# Reading an antibody interface on a cell wall hydrolase

An isoleucine in a loop stood out at this site on a cyanobacterial cell wall hydrolase autolysin, with side chains from both chains of the starting antibody Fv gathered against it. All structures and binding verdicts here came from computation, not experiment.

Target sequence: MRRRGKQWGGFILTLMAVLMLASPAQAQRTRVIQAPAPYNACNLRSAGGIQYRVVGTFRNGVAVTLLGESGRGWYRVQVGEEIGWMARQCLGL

Starting heavy (HC) and light (LC) chains: VH: QVQLVESGGGVVQPGGSLRLSCAASGFTFSSSAMHWVRQVPGKGLEWVAIIDADGEDIYYADSVQGRFTISRDNSKKTLFLRMNSLRAEDTAVYYCAKNRFPDYVSEYWGQGTLVTVSS VL: DIQMTQSPSTLSASVGDRVTITCRASQGISSYLAWYQQKPGKAPKLLIYKASTLQSGVPSRFSGSGSGTEFTLTITSLQPEDFATYYCQQYVQGWTFGQGTKVEIK

Predicted complex (target, then binder):
């Protein structure tokens, strides 16, 4: 009888590492672009405000990562390889 | 259908004050940013100010900063522009405009109200 | 600031003509450009945004093209109601209008 749980420690560690990478903190940082109806896209800007330069336009459903900085209804985000600021209306916030 | 009706224009001396109003209908006013844009008679267009839906984000053209105040009353569906320390170069037709999100272009315009600053 | 320069300042045309108006930005604005039409005594009307997207209700004879610093508005078959002044506007950073192009009947 050589079916001991010795290999199960490796599977448990792998599962726990995957779960730790998918922690609630990571899920809370991930949003999708959701422009208010009837609009279907949002702008990414160089700083938090409608006066700042538009650096890109992204359609509803595109994934967004919140980077932690915010103020006056603007959030610092990553969209694909681009980093910038997005209005709260675009993030369901 | 979107309707915007400006009022409150008139003749005023330099250094004087006026308050413009814009009555809005045909869209959800409380969800839209709003612009003021002006035009000297016979001349081109100049953007003046913007206010976001909640009244939290407000920006002015440099030419009016510190003298003009944009505001809104969402319960009355009304946009305002208070103009203080008026100058001859402020003479224009003043338009209110409904913003197009997320582009921030002037999607629908009122008919305008004339402000004349003369001594 | 981003300056917008239109050409020509005035254009004479006949009904049925193809009309092209040019707008130049002093620096790159990507495709964040709008076109407006204004008839005498009336407010401006949005025609095109994002350089080439027609606003709802705008006839298909209007089209926009360009990116970066050079943009055009084209009317493929001029109608009597198209005699007006046309303005471009950049909105990549702030809001700046061109000086306008008046389209007059020949």
């Amino acid at each position: 009888m050589r079916r001991r749980g010795k290999q199960w420690g490796g599977f448990i560690l792998t599962l726990m590492a995957v779960l730790m990478l998918a922690s609630p903190a990571q899920a809370q940082r991930t949003r999708v672009i959701q422009a208010p109806a009837p609009y279907n896209a949002c702008n990414l800007r160089s700083a938090g405000g409608i006066q700042y330069r538009v650096v890109g336009t992204f359609r509803n459903g595109v994934a967004v990562t919140l980077l932690g900085e915010s103020g006056r209804g603007w959030y610092r985000v990553q969209v694909g390889e681009e980093i910038g600021w997005m209005a709260r209306q675009c993030l369901g916030l | 259908q979107v309707q915007l009706v400006e009022s409150g224009g008139g003749v005023v001396q330099p250094g004087g004050s006026l308050r413009l109003s814009c009555a809005a209908s045909g869209f959800t006013f409380s969800s839209s940013a709003m612009h003021w844009v002006r035009q000297v008679p016979g001349k081109g267009l100049e953007w003046v100010a913007i206010i976001d839906a909640d009244g939290e984000d407000i920006y002015y053209a440099d030419s009016v900063q510190g003298r003009f105040t944009i505001s809104r009353d969402n319960s009355k569906k009304t946009l305002f522009l208070r103009m203080n320390s008026l100058r001859a170069e402020d003479t224009a037709v003043y338009y209110c405009a409904k913003n197009r999100f997320p582009d921030y272009v002037s999607e629908y315009w009122g008919q305008g109200t004339l402000v004349t600053v003369s001594s | 600031d981003i300056q917008m320069t239109q050409s020509p300042s005035t254009l004479s045309a006949s009904v049925g003509d193809r009309v092209t108006i040019t707008c130049r930005a002093s620096q790159g604005i990507s495709s964040y450009l709008a076109w407006y039409q204004q008839k005498p005594g009336k407010a401006p009307k949005l025609l095109i945004y994002k350089a080439s997207t027609l606003q709802s209700g705008v006839p298909s004879r209007f089209s926009g093209s360009g990116s970066g610093t050079e943009f055009t508005l084209t009317i493929t078959s001029l109608q009597p109601e198209d005699f007006a002044t046309y303005y471009c506007q950049q909105y990549v950073q702030g809001w700046t209008f061109g000086q306008g192009t008046k389209v007059e009947i020949k």

Numbering runs sequentially along each chain. Antibody residues carry HC or LC, and unprefixed residues, such as that isoleucine, I50, belong to the target. Each mutant was built on the current lead and compared with it.

## HC A to E at position 33; LC T to I at 53 and Q to E at 93

HC A33 and LC T53 had no steady partners, while LC Q93 lay against R53. The prediction was essentially a tie, so the starting design stayed. In a shifted pose, HC E33 only grazed I50, LC E93 brushed Q51 and Y52, and LC I53 found nothing. Gains and losses elsewhere may have cancelled.

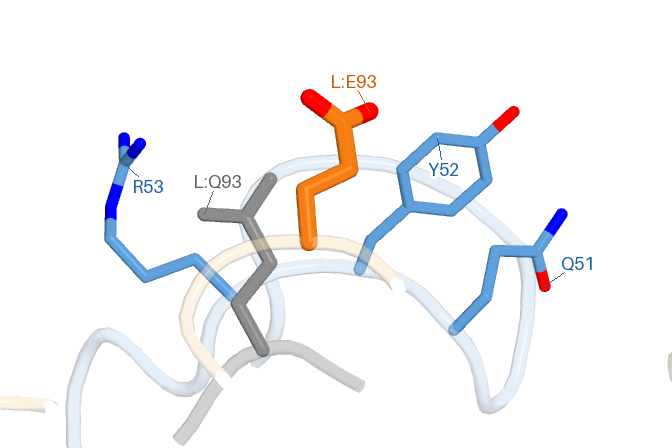
LC Q to E at position 93 near Q51, Y52 and R53, with the old side chain gray, the new orange and the target blue. These views use one predicted model apiece and draw its polar contacts as dashes; the description keeps to bonds found in a majority of the models.

## HC Y to T at position 59 and P to Y at 102; LC G to K at 28

HC Y59 touched I50 and Q51. HC P102, in CDR-H3, covered A41, C42 and N43 and made a backbone hydrogen bond to N43, as LC G28 did to R53. The calculation showed no real preference, and the lead stood. Both backbone bonds and the Q51 contact survived, perhaps explaining the tolerance, while HC Y102 reached A87 and Q89.

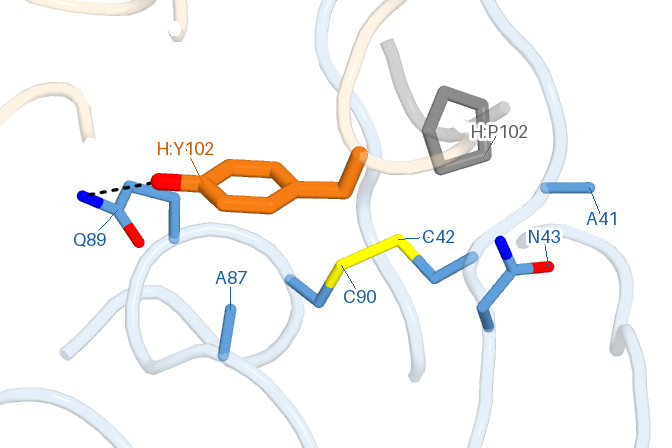
HC P to Y at position 102, with N43, A87 and Q89.

## HC D to F at position 103; LC Y to V at 32 and V to D at 92

HC D103 grazed N43. LC Y32 and LC V92 both rested on V54, the tyrosine also hydrogen-bonding to T57. The mutant came out far behind in the prediction and was dropped. No reliable pose emerged, though losing nonpolar cover for V54 was one possible cause.

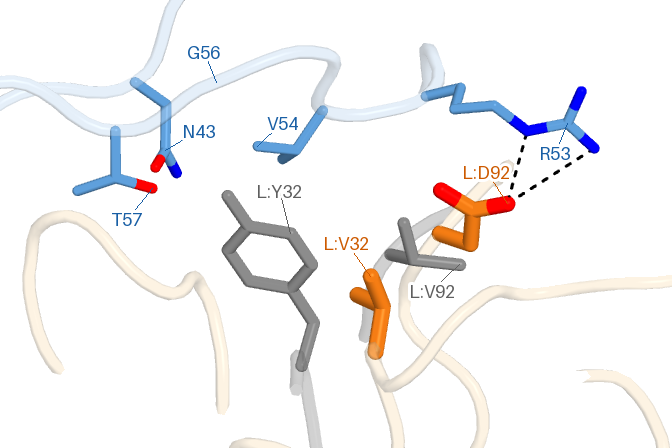
LC V to D at position 92 and Y to V at 32, with R53, V54 and T57.

## HC D to Y at position 54; LC T to I at 53 and G to P at 94

HC D54, in CDR-H2, formed a salt bridge with R88. LC T53 was free, and LC G94 skimmed Q51. The calculation favored this mutant, which became the current lead. HC Y54 lay against helical R88 and Q89, HC E56 took over the salt bridge, and LC P94 settled on Q51; LC I53 remained unengaged. Adding packing without sacrificing the charge pair plausibly helped.

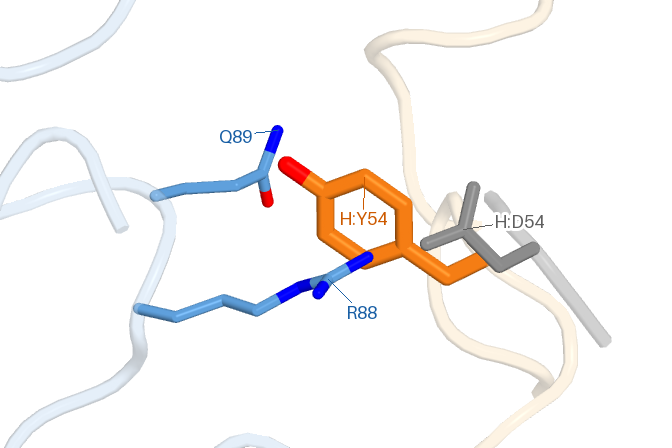
HC D to Y at position 54, with R88 and Q89.

## HC D to V at position 57, P to S at 102 and Y to V at 104

HC D57 bonded to R72, W74 and the I50 backbone. HC P102 covered A41 through N43, and HC Y104 touched R45 and I50. These substitutions were expected to hurt and were not kept. HC S102 retained the N43 bond and added R45, but HC V104 touched only I50, and HC V57 lost every steady contact, a likely cost.

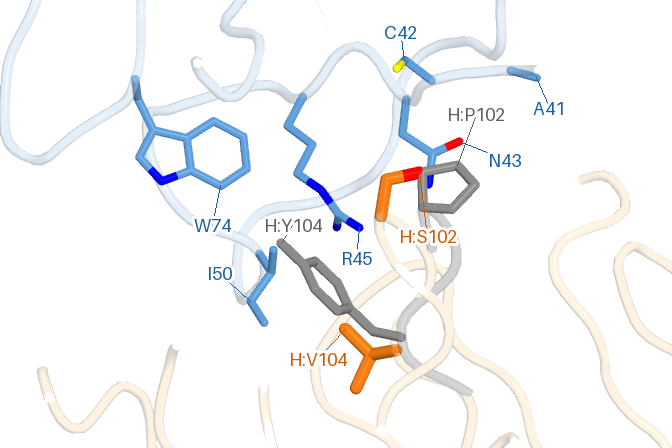
HC P to S at position 102 and Y to V at 104, with N43, R45 and I50.

## HC A to E at position 33; LC Q to E at 93 and W to F at 95

HC A33, in CDR-H1, still lacked a partner. LC Q93 hydrogen-bonded to R53, and LC W95 grazed I50. This combination came out ahead in the prediction and took the lead. The pose moved: HC E33 paired with R45 and leaned on I50, while HC T28 and HC S31 engaged the A37–Y39 loop. LC E93 only brushed Q51, and LC F95 had no steady partner. The salt bridge, absent when this glutamate first appeared, apparently needed suitable surroundings.

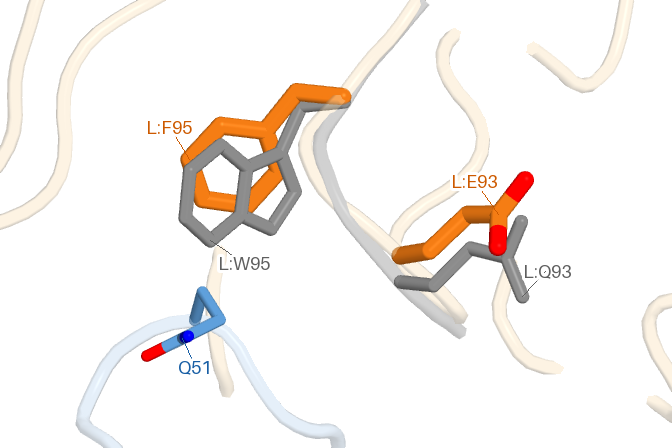
LC Q to E at position 93 and W to F at 95 near Q51, with the old binder laid onto the new pose.

## HC S to D at position 31, Y to L at 59 and F to Y at 101

HC S31 touched Y39 and bonded to the A37 backbone. HC Y59 met Q51, and HC F101 contacted Y39, A41, N43 and T57. The calculation strongly disfavored the mutant, leaving the lead unchanged. HC L59 and HC Y101 still packed, but HC D31 detached and the shifted pose lost the R45 salt bridge. Aspartate probably could not replace serine as a hydrogen-bond donor.

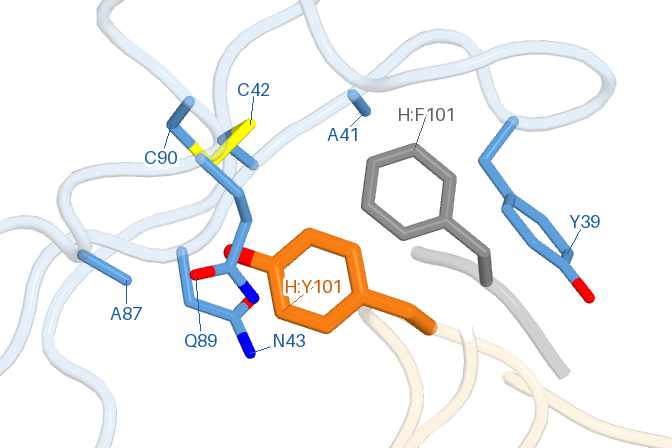
HC F to Y at position 101 near Y39, C42 and C90, with the old binder laid onto the new pose.

## HC D to L at position 57 and Y to W at 104; LC Y to R at 91

HC D57 hydrogen-bonded to W74 and the I50 backbone, HC Y104 bonded to the Q51 backbone, and LC Y91 grazed R53. The set was expected to hurt badly and was discarded. Without a dependable pose the cause stayed uncertain, although leucine could not supply the aspartate's hydrogen bonds.

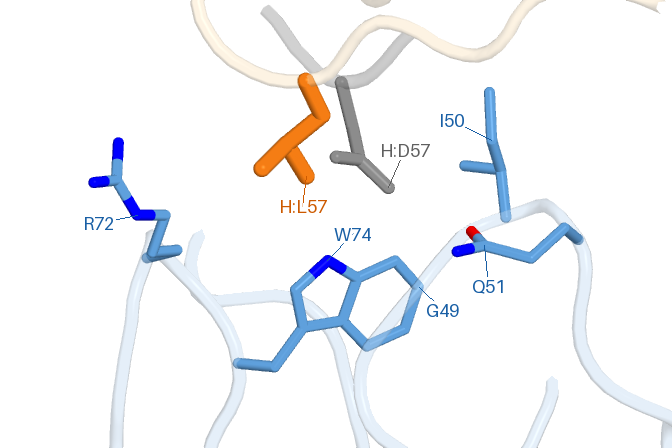
HC D to L at position 57, with I50, R72 and W74.

## HC Y to E at position 54, Y to F at 59 and F to I at 101

HC Y54 rested on Q89, HC Y59 on Q51, and HC F101 on the patch around Y39. The prediction put this mutant far behind, so the lead held. In an altered pose, HC E54 paired with R88 and HC F59 kept Q51, but HC I101 merely brushed A41. The new salt bridge apparently could not offset the lost aromatic packing.

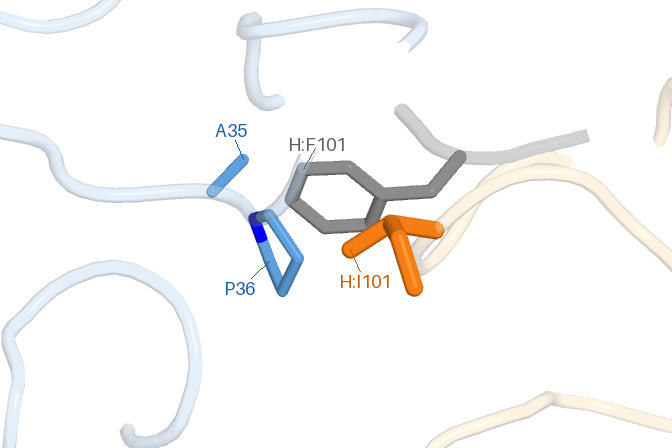
HC F to I at position 101 near A35 and P36, with the old binder laid onto the new pose.

## LC Y to H at position 91

LC Y91, in CDR-L3, made only glancing contact with R53. Histidine was favored by the calculation and carried forward. It had no steady target contact itself, but HC Y104 gained hydrogen bonds to R45 and the Y52 backbone, while LC Y32 lost contacts. The benefit seemed indirect, perhaps because the smaller ring let CDR-H3 settle.

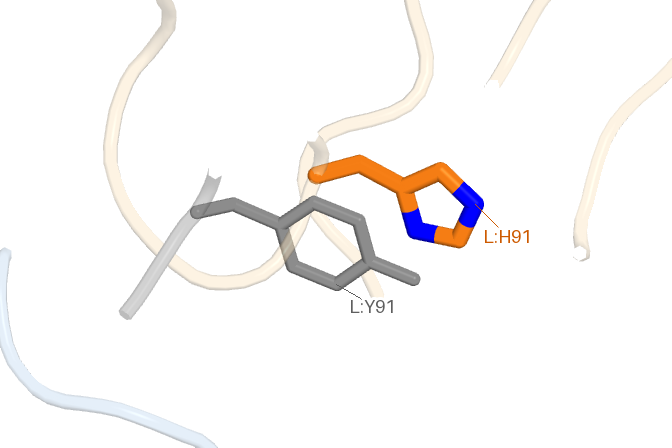
LC Y to H at position 91, with no target residue close enough to draw.

## HC E to A at position 33

HC E33 paired with R45 and touched I50. The reversion was expected to hurt, so glutamate stayed. Alanine held neither partner, the pose shifted, and the A37–Y39 contacts of CDR-H1 disappeared. This lone substitution suggested that glutamate anchored the arrangement.

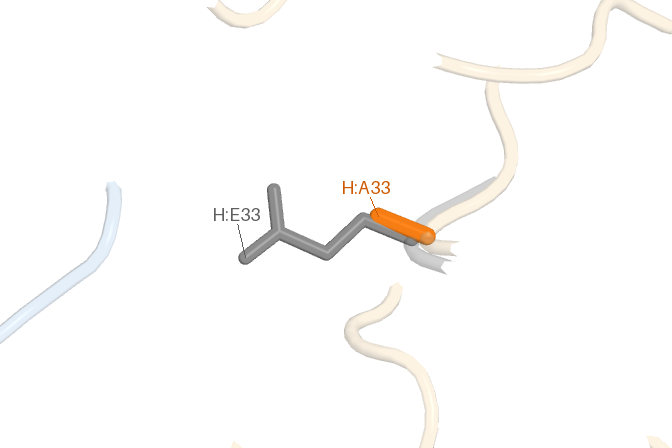
HC E to A at position 33, with the old binder laid onto the new pose and no target residue within drawing range.

## LC V to L at position 92, E to Q at 93 and P to A at 94

LC V92 touched R53, LC E93 skimmed Q51, and LC P94 packed against Q51. The mutant came out behind in the prediction and was set aside. LC L92 added R45 and V54, LC Q93 met Y52 and R53, and LC A94 bonded to the I50 backbone. However, the shifted pose again released A37–Y39, which probably outweighed these gains.

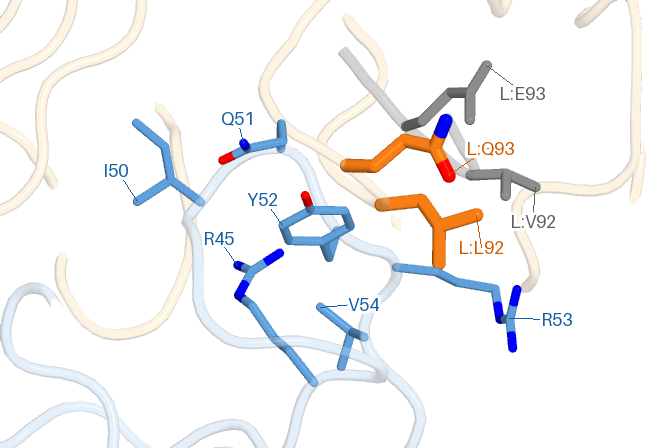
LC V to L at position 92 and E to Q at 93, with R45, Y52, R53 and V54.

## HC T to P at position 28, I to P at 50 and Y to F at 104

HC T28 touched P38, HC I50 met the target's I50, and HC Y104 hydrogen-bonded to R45 and the I50 and Y52 backbones. Heavily disfavored by the calculation, this mutant was dropped. HC P28 lost P38, HC P50 kept its partner, and HC F104 packed without hydrogen bonds. The missing hydroxyl was a plausible cause, as was backbone strain from the prolines.

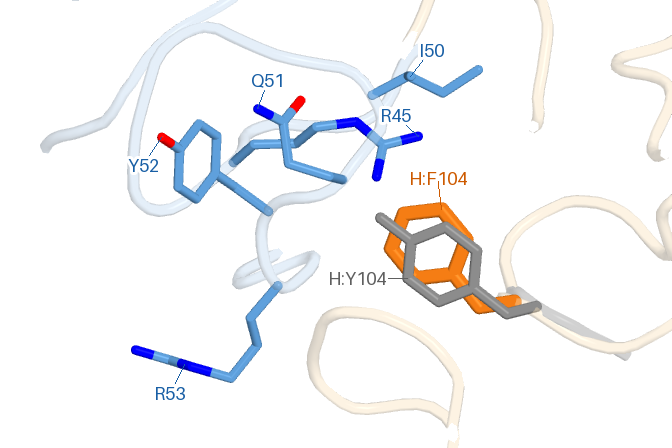
HC Y to F at position 104, with R45, I50 and Y52.

## HC Y to K at position 54

HC Y54 lay against Q89. Lysine came out behind in the prediction, and tyrosine remained. Lysine also touched Q89, so the contacts did not explain the difference; a flat ring may pack better, or nearby R88 may repel a positive charge.

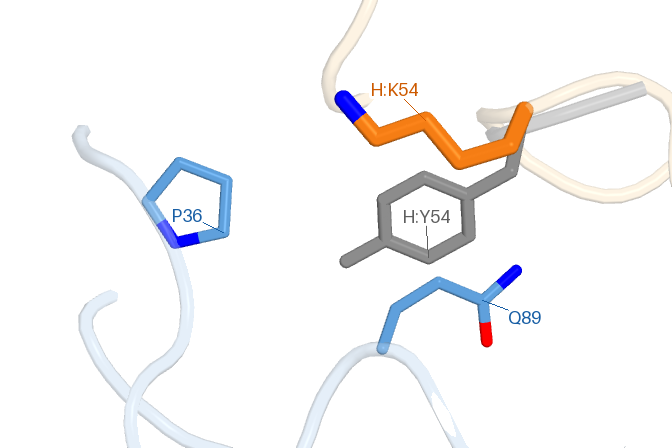
HC Y to K at position 54, with P36 and Q89.

## HC P to L at position 102

HC P102 made a backbone hydrogen bond to N43. Leucine was expected to hurt and was not adopted. It touched T57 but lost that bond. Tyrosine and serine had both kept it, so proline was not uniquely able to hold N43, and leucine may have fitted poorly.

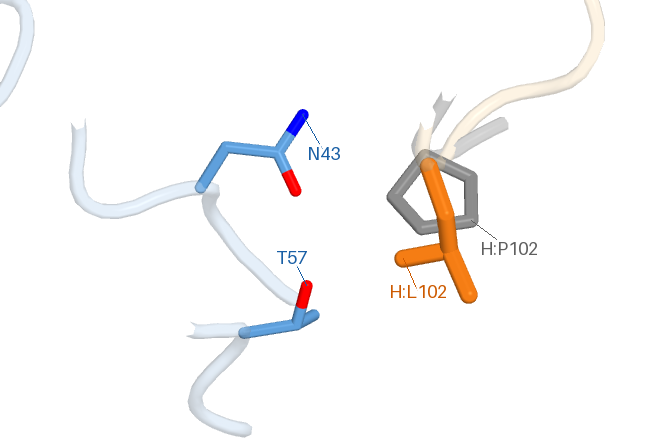
HC P to L at position 102, with N43 and T57.

## What the predictions favor

The best design was the LC H91 mutant, far ahead of the start in the prediction and with a confidently modelled interface. It carried HC E33 and Y54, plus LC I53, H91, E93, P94 and F95.

Final sequences: VH: QVQLVESGGGVVQPGGSLRLSCAASGFTFSSSEMHWVRQVPGKGLEWVAIIDAYGEDIYYADSVQGRFTISRDNSKKTLFLRMNSLRAEDTAVYYCAKNRFPDYVSEYWGQGTLVTVSS VL: DIQMTQSPSTLSASVGDRVTITCRASQGISSYLAWYQQKPGKAPKLLIYKASILQSGVPSRFSGSGSGTEFTLTITSLQPEDFATYYCQQHVEPFTFGQGTKVEIK

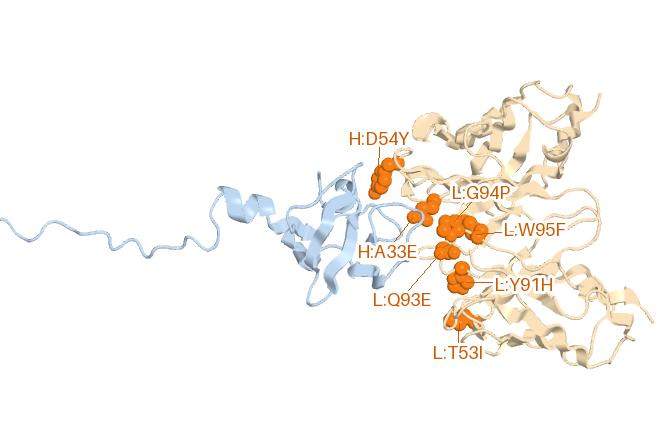
The final complex, with the target pale blue, the binder pale orange and the changed side chains as orange spheres.

The predictions favored a mainly heavy-chain interface. Single substitutions supported glutamate at HC 33 facing R45, tyrosine at HC 54 on Q89, proline over leucine at HC 102 beside N43, and histidine over tyrosine at LC 91.

Grouped substitutions pointed less firmly to a small hydrogen-bond donor at HC 31 for A37, aspartate at HC 57 for I50 and W74, phenylalanine at HC 101 against Y39, and tyrosine at HC 104 for R45 and the neighboring loop backbone. The calculations discouraged replacing these polar contacts with purely nonpolar side chains, placing lysine near R88, or gaining light-chain contacts at the expense of the hold on A37–Y39.